Designing a minibinder against a bacterial phosphoribosyltransferase domain

The target was a bacterial protein containing a phosphoribosyltransferase domain. Its binding site centered on two strand segments, bordered by helices and loops.

Target sequence: MTLVPVPRSAPLPDGALWPARVIADLLVEGGFGADVLPCLERVVAVPKSASSPASERPLWHRHYETIAANVDLLQPAQITLVDDVLTMGRTSYACAQRLHEAFPNAEIRVFAVIRTQGFIPDVVDIVDPSVGTITGYPSGKTMRDP

Starting 78-residue minibinder: MDFNELFKGSKDGRDPDKIPFIIADQMSPEALEEYLRLKDKNEENDKEDKELFEKMLRINPDLGRIAIELLRRLAERQ

This is the structural model for those sequences.
């Protein structure tokens, strides 16, 4: 299993923070994945999806346009995209499209540490993990189910 | 334990229109807003704040450990 960190909303200066990469590295250290392949790059900045009003959030096509895959001779058969927060999945869906193009035979899945969802007051403990599907549409919208 | 085992019996990861996911945890809206605020601040201040953010992940040691523990719980349910 190869972990691919989701790029941040802006290009990455040398030595800058990349939260998804930090999480991916911790997962490999914990035995959840063989390696980290940081092949996705944000080449043009977009508004931050999780901290922006919904009307300002880019659709998945804009993420697709602004993220490049740096193709390698390595051909992973199984890829897990890693992110810190999963909202409606627009960024993750766009990343998956870039990875399908770069690695057409790979299985591609998403892992995120935190979800945004309907209100759960007073979350003080670990809640049960959620398993589901992100669906992308030609409109540029995505649906996360659940 | 491997992510492959966690996704065993889940939807096909080869469908480009439907991407399977696992989410490990939820935060309260207030905690999530504070996390996002600190993340945005650190991304704007780039190099100097990276070590602070990594320390925050270790001071709240739970993002990585919660992810690992929830993956173990999910595997046990399969």
């Amino acid at each position: 299993m190869t972990l691919v960190p989701v790029p941040r909303s802006a290009p990455l200066p040398d030595g800058a923070l990349w939260p998804a990469r930090v999480i991916a590295d911790l997962l490999v250290e914990g035995g959840f994945g063989a390696d980290v392949l940081p092949c996705l790059e944000r080449v043009v900045a977009v508004p931050k999806s999780a901290s922006s009003p919904a009307s300002e959030r880019p659709l998945w096509h804009r993420h697709y346009e602004t993220i490049a895959a740096n193709v390698d001779l390595l051909q992973p058969a199984q890829i897990t995209l890693v992110d810190d927060v999963l909202t409606m999945g627009r960024t993750s869906y766009a990343c998956a499209q870039r990875l399908h193009e770069a690695f057409p035979n790979a299985e591609i899945r998403v892992f995120a540490v935190i979800r945004t969802q309907g209100f759960i007051p007073d979350v003080v403990d670990i809640v049960d993990p959620s398993v589901g599907t992100i669906t992308g549409y030609p409109s540029g919208k995505t649906m996360r189910d659940p | 334990m491997d992510f492959n085992e966690l996704f065993k019996g889940s939807k096909d990861g080869r469908d480009p229109d439907k991407i399977p996911f696992i989410i490990a945890d939820q935060m309260s809206p207030e905690a999530l807003e504070e996390y996002l605020r600190l993340k945005d601040k650190n991304e704007e201040n780039d190099k100097e704040d990276k070590e602070l953010f990594e320390k925050m992940l270790r001071i709240n040691p739970d993002l990585g450990r919660i992810a690992i523990e929830l993956l173990r719980r999910l595997a046990e349910r399969q």

The binder's first strand paired with target segments V110–A112 and S130–I134, while its three helices covered the surrounding surface. All structures and binding effects here were calculated, and only experiments could confirm them. Each step mutated the current lead, initially the starting design, and was compared with it. Residues belong to the binder unless marked as the target's.

Step 1. R14I, A24R and L32I were predicted to be deleterious. No reliable complex emerged, so the new contacts were unknown. Loop residue R14 had formed a salt bridge with target E107, A24 had nestled against target F111 and V113, and L32 had met target I114 and T116. Lost charge pairing or crowding at position 24 could have contributed.

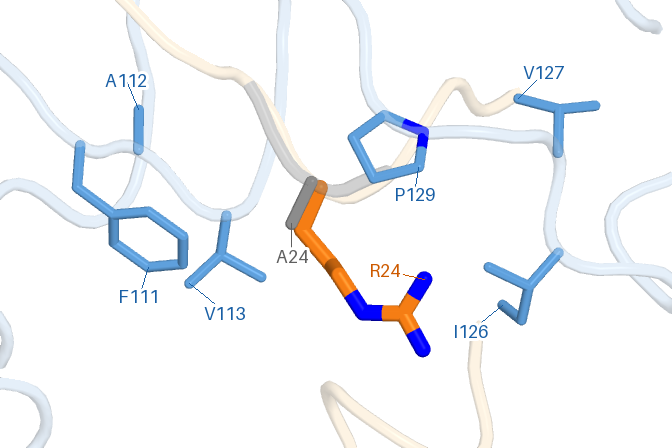
A24R near target F111, A112 and V113, with the old side chain gray, the new one orange and target residues blue. Each close-up shows one of several predicted models, with close polar atoms joined by dashes; the text goes by what most predictions agree on, which may be fewer bonds.

Step 2. K18M, F21W and E43R also underperformed in silico, again without a dependable binding mode. On the first strand, K18 had touched target T133 and T135, and F21 had lain among target L86, V110 and I134. Tryptophan may have been too bulky there, while R43 put a positive charge where glutamate had met target R8.

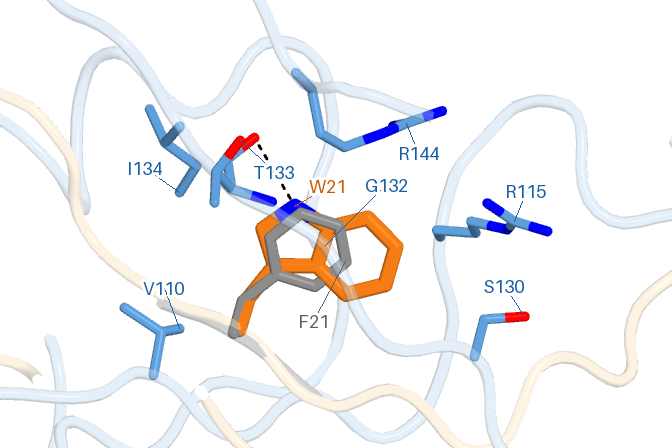
F21W with target V110, T133, I134 and R144.

Step 3. With F7Q, P20S and D46Q, predicted binding was reduced, and the binder could not be placed with certainty. F7 and P20 had both rested against target R109, and D46 had paired with target R8. The polar replacements removed two rings and a charge together, leaving the cause unresolved.

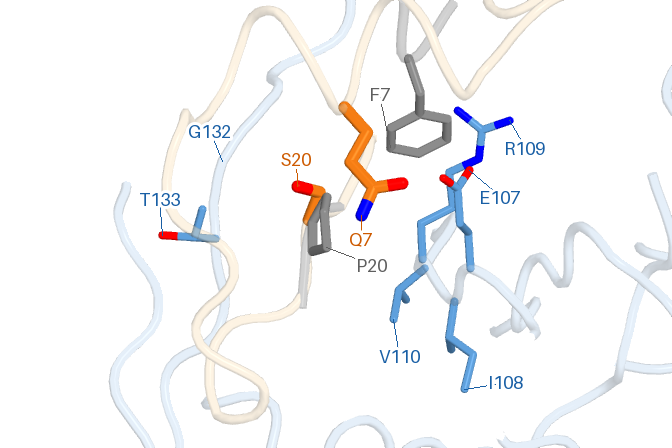
P20S and F7Q around target R109 and V110.

Step 4. F7W, I23V and A75R were computed to be strongly favorable and produced a new lead. In the first helix, W7 retained the contact with target R109. On the strand, the shorter V23 kept its backbone hydrogen bond to target S130 and exchanged target R144 for A112. R75 grazed target F32, where alanine had made no lasting contact, and K47 gained a hydrogen bond to the backbone of target D14. These modest shifts did not readily explain so large a gain.

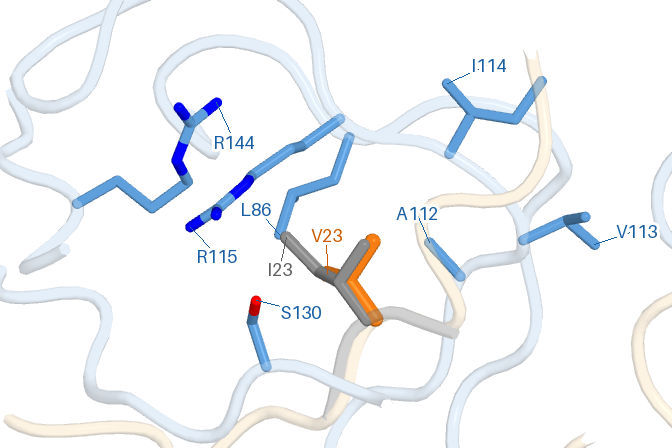
I23V among target L86, A112, I114 and R115.

Step 5. Predicted binding improved with F21V and L70A, and both were carried forward. V21 gave up target L86 and R144–P146 but preserved contacts with target V110 and G132–I134, including the backbone bond to G132. Valine favors strands and may have suited this pairing better than a large ring. Position 70, in the last helix, touched the target only lightly before and after. Elsewhere, W7 gained a hydrogen bond to target T80.

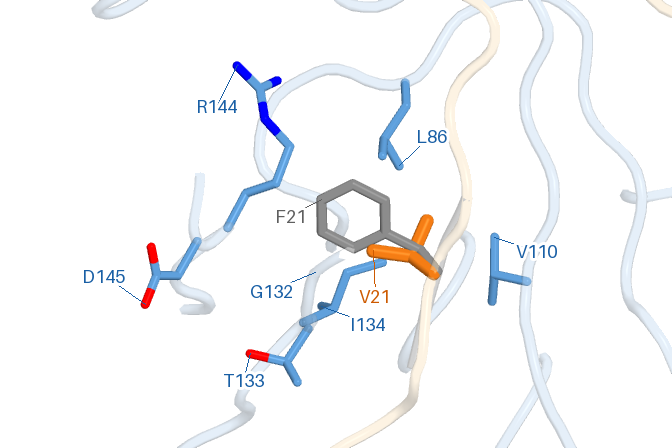
F21V beside target V110, G132, T133 and I134.

Step 6. The combination of F3D, F53Y and A67Q was predicted to be strongly deleterious. F3 had occupied a largely hydrophobic patch of target M1, L3, L27, F32, T80 and F111, whereas aspartate only brushed target M1. Q67 brought a polar group against target L27, F111 and V113. Either mismatch could have outweighed the new hydrogen bond from Y53 to the backbone of target G15.

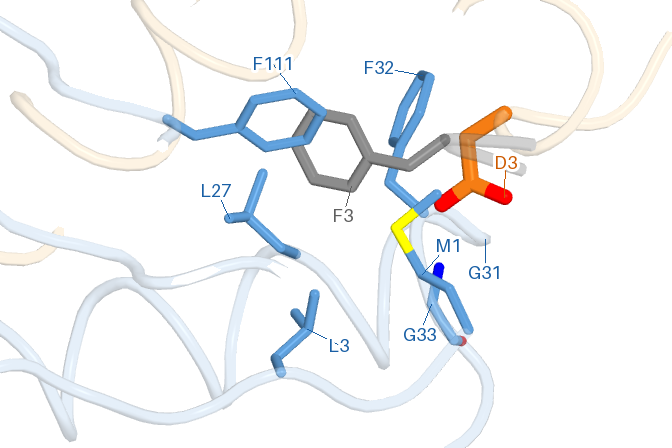
F3D near target M1, L3, L27, F32 and F111.

Step 7. F3I, D40E and K47E were computed to be unfavorable. Although hydrophobic, I3 reached only target M1, suggesting that the patch needed phenylalanine's size and shape. E40 added a hydrogen bond to target S51, but E47 lost lysine's bond to the backbone of target D14 and placed a negative charge near that acidic residue.

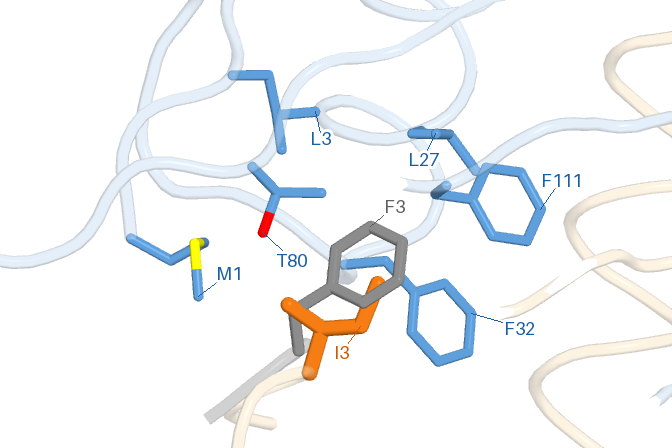
F3I with target M1, L3, L27, F32, T80 and F111.

Step 8. The variant carrying W7F, M27I and L71V underperformed in silico. F7 still met target R109 but lost target V110 and, lacking the indole NH, the hydrogen bond to target T80. I27 stayed against target I114, and V71 against target F32 and F111, although the shorter valine may have filled that space less well.

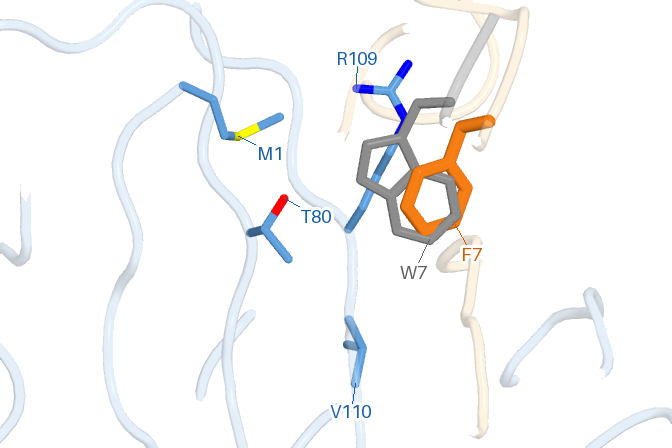
W7F near target T80, R109 and V110.

Step 9. R14F and A24G reduced predicted binding. F14 added contacts with target H100 and I108 but removed a positive charge beside target E107. G24 kept the backbone bonds to target A112 and V113, yet lost alanine's side-chain contact with target F111 and V113. The missing methyl group and glycine's flexibility may both have carried a cost.

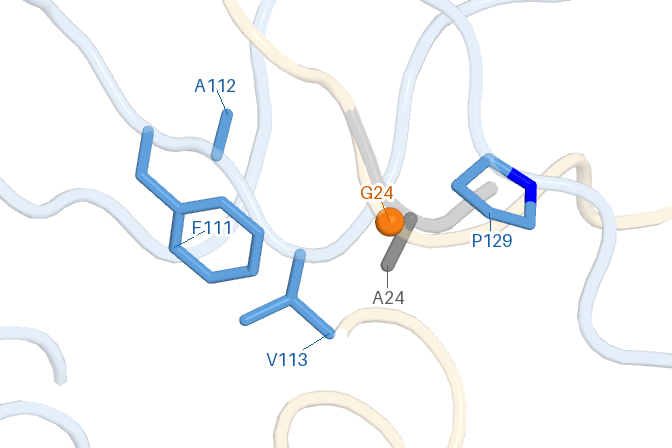
A24G beside target F111, A112 and V113.

Step 10. K11R, D17N and I22V were together predicted to be deleterious. R11 lost the backbone hydrogen bond that K11 had made with target R109. N17 preserved the bonds to target Y93 and G136, and V22 still met target F111 and V131. The W7 and P16 bonds to target T80 and Y93, respectively, also disappeared, so the penalty may have been spread over several small changes.

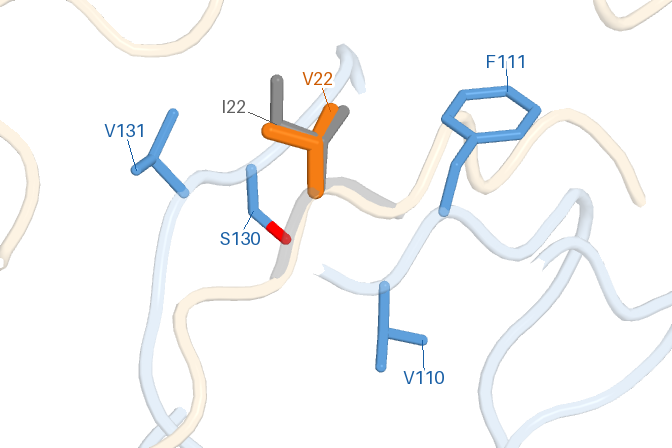
I22V with target V110, F111, S130 and V131.

Step 11. R14Y with R72L was computed to be unfavorable. Y14 lay against target E107 and I108, and L72 sat closer to target F32 than arginine had. As in step 9, however, an aromatic residue at position 14 came with loss of the K11 backbone bond to target R109. This loop may have been better served by a positive charge facing the target's glutamate.

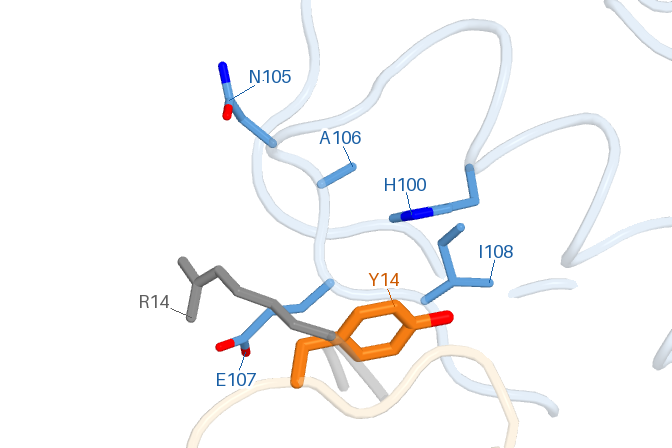
R14Y near target H100, E107 and I108.

Step 12. Predicted binding fell sharply with M1W, I19N and A67I. N19 retained the backbone bond to target I134 but lost isoleucine's contacts with target Y93, A96 and R109, as might be expected of a small polar side chain. W1 left target F32 for P129, and the bulkier I67 lost target F111. F3 also withdrew from target L3 and L27, so several hydrophobic anchors were disturbed at once.

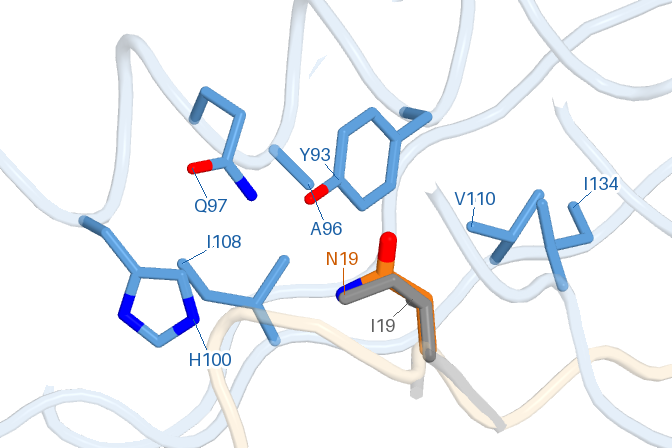
I19N among target Y93, A96, V110 and I134.

Step 13. P61W and L74E, both in the last helix, were predicted to be neutral and were not retained. W61 met target L26 in place of V22, while E74 gave up most of leucine's contact with target P129 and V131. Either these positions were tolerant or the effects cancelled. The W7 bond to target T80 also vanished, suggesting that it was not essential.

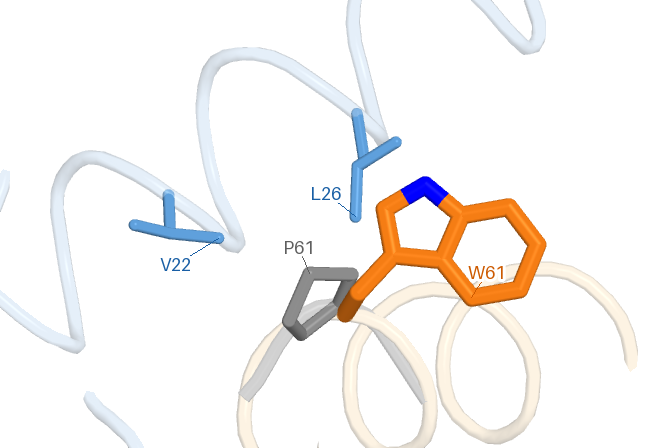
P61W beside target V22 and L26.

Step 14. Q26R, A67Q and A70V underperformed by a wide margin in silico. On the second strand, R26 formed a salt bridge with target D128 but also approached the positively charged target R115. V70 touched target V127, and Q67 lost alanine's contact with target F111. Every variant that enlarged A67 had now fared far worse, which pointed to limited room there, although other mutations always accompanied it.

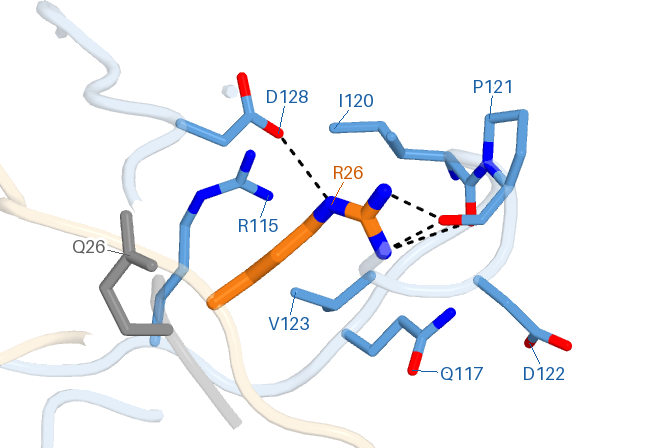
Q26R near target R115 and D128, with the old binder overlaid on the new pose.

Step 15. P16L, M27R and D46W left predicted binding essentially unchanged, and the current lead stood. L16 kept the backbone bonds to target Y93 and Q97 and added contact with target H100, while R27 loosened methionine's contact with target I114. W46 traded the salt bridge to target R8 for a position against target G15 and A16. That bridge therefore appeared replaceable in this setting.

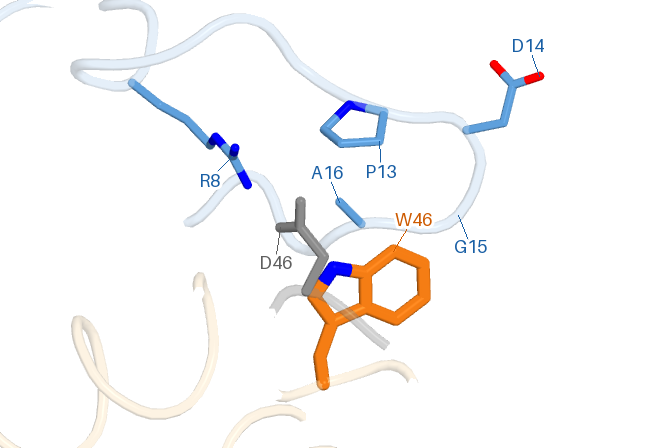
D46W with target R8, P13, G15 and A16.

Step 16. D25K, L57K and N60Y were predicted to be beneficial and entered the lead. K25 kept the backbone bond to target V113, added one to target R115, and lay against target I114 and D125, where a positive charge plausibly suited better than a negative one. Neighboring A24 gained a backbone bond to target D128. In the last helix, K57 met target L17 more fully than leucine had, and Y60 extended asparagine's coverage of target P19 and V22 to L17. Either region could have supplied the gain.

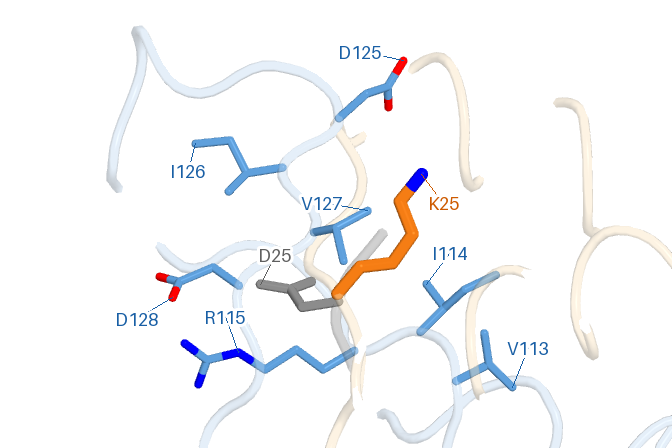
D25K among target V113, I114, R115 and D125.

Step 17. N4Q, W7F and V23I were computed to have little net effect and were not adopted. Q4 kept the hydrogen bond to target Q78 and added contact with target M1. F7 again lost target T80 and V110, while I23 regained target R144. Two mutations from step 4 had thus been reversed without a clear penalty, which cautioned against crediting either alone for that gain.

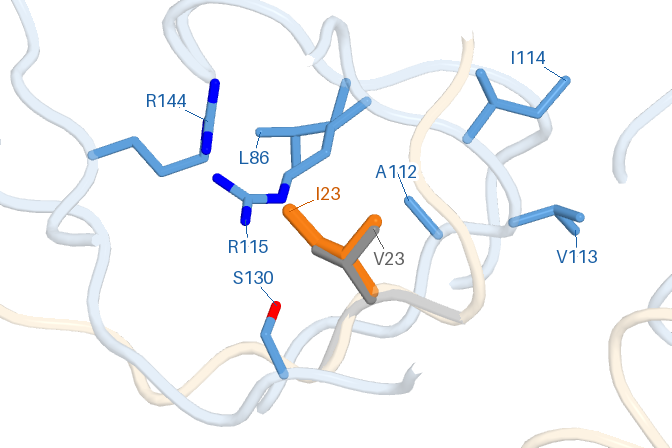
V23I near target I114, R115, S130 and R144.

The best design was the lead from step 16, carrying F7W, F21V, I23V, D25K, L57K, N60Y, L70A and A75R. It far outperformed the starting design in silico, with a confidently modelled interface.

Final sequence: MDFNELWKGSKDGRDPDKIPVIVAKQMSPEALEEYLRLKDKNEENDKEDKELFEKMKRIYPDLGRIAIEALRRLRERQ

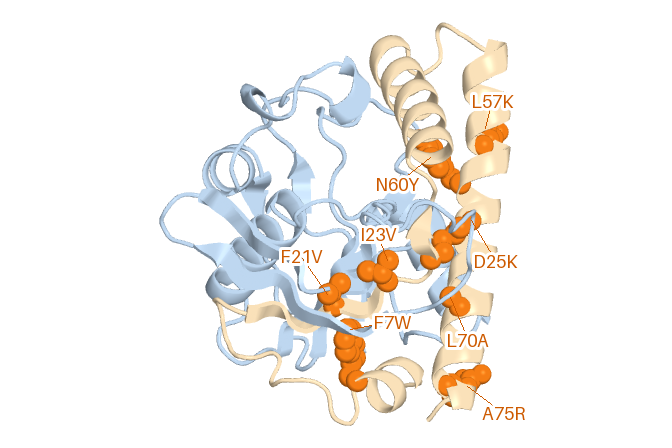
The final complex, with the target pale blue, the binder pale orange and side chains that differ from the start as orange spheres.

Since mutations came in groups, preferences at single positions remained inferences. Overall, the predictions favored a binder whose residues 19–26 paired through the backbone with the target, using hydrophobic I19 against target Y93 and A96, compact valine at 21, and isoleucine at 22 against target F111. Position 23 accepted valine or isoleucine. Around target F32 and F111, the favored arrangement was phenylalanine at 3, leucine at 71 and small alanines at 24 and 67, with an aromatic residue at 7 against target R109. Positive side chains at 14 and 25 faced target E107 and D125, while K57 and Y60 covered target L17.

The predictions argued against polar residues at 3 or 19, isoleucine at 3, added bulk at 21 or 67, glycine or arginine at 24, an uncharged residue at 14, and arginine at 26 beside target R115. Positions 16, 46, 61 and 74 appeared more forgiving.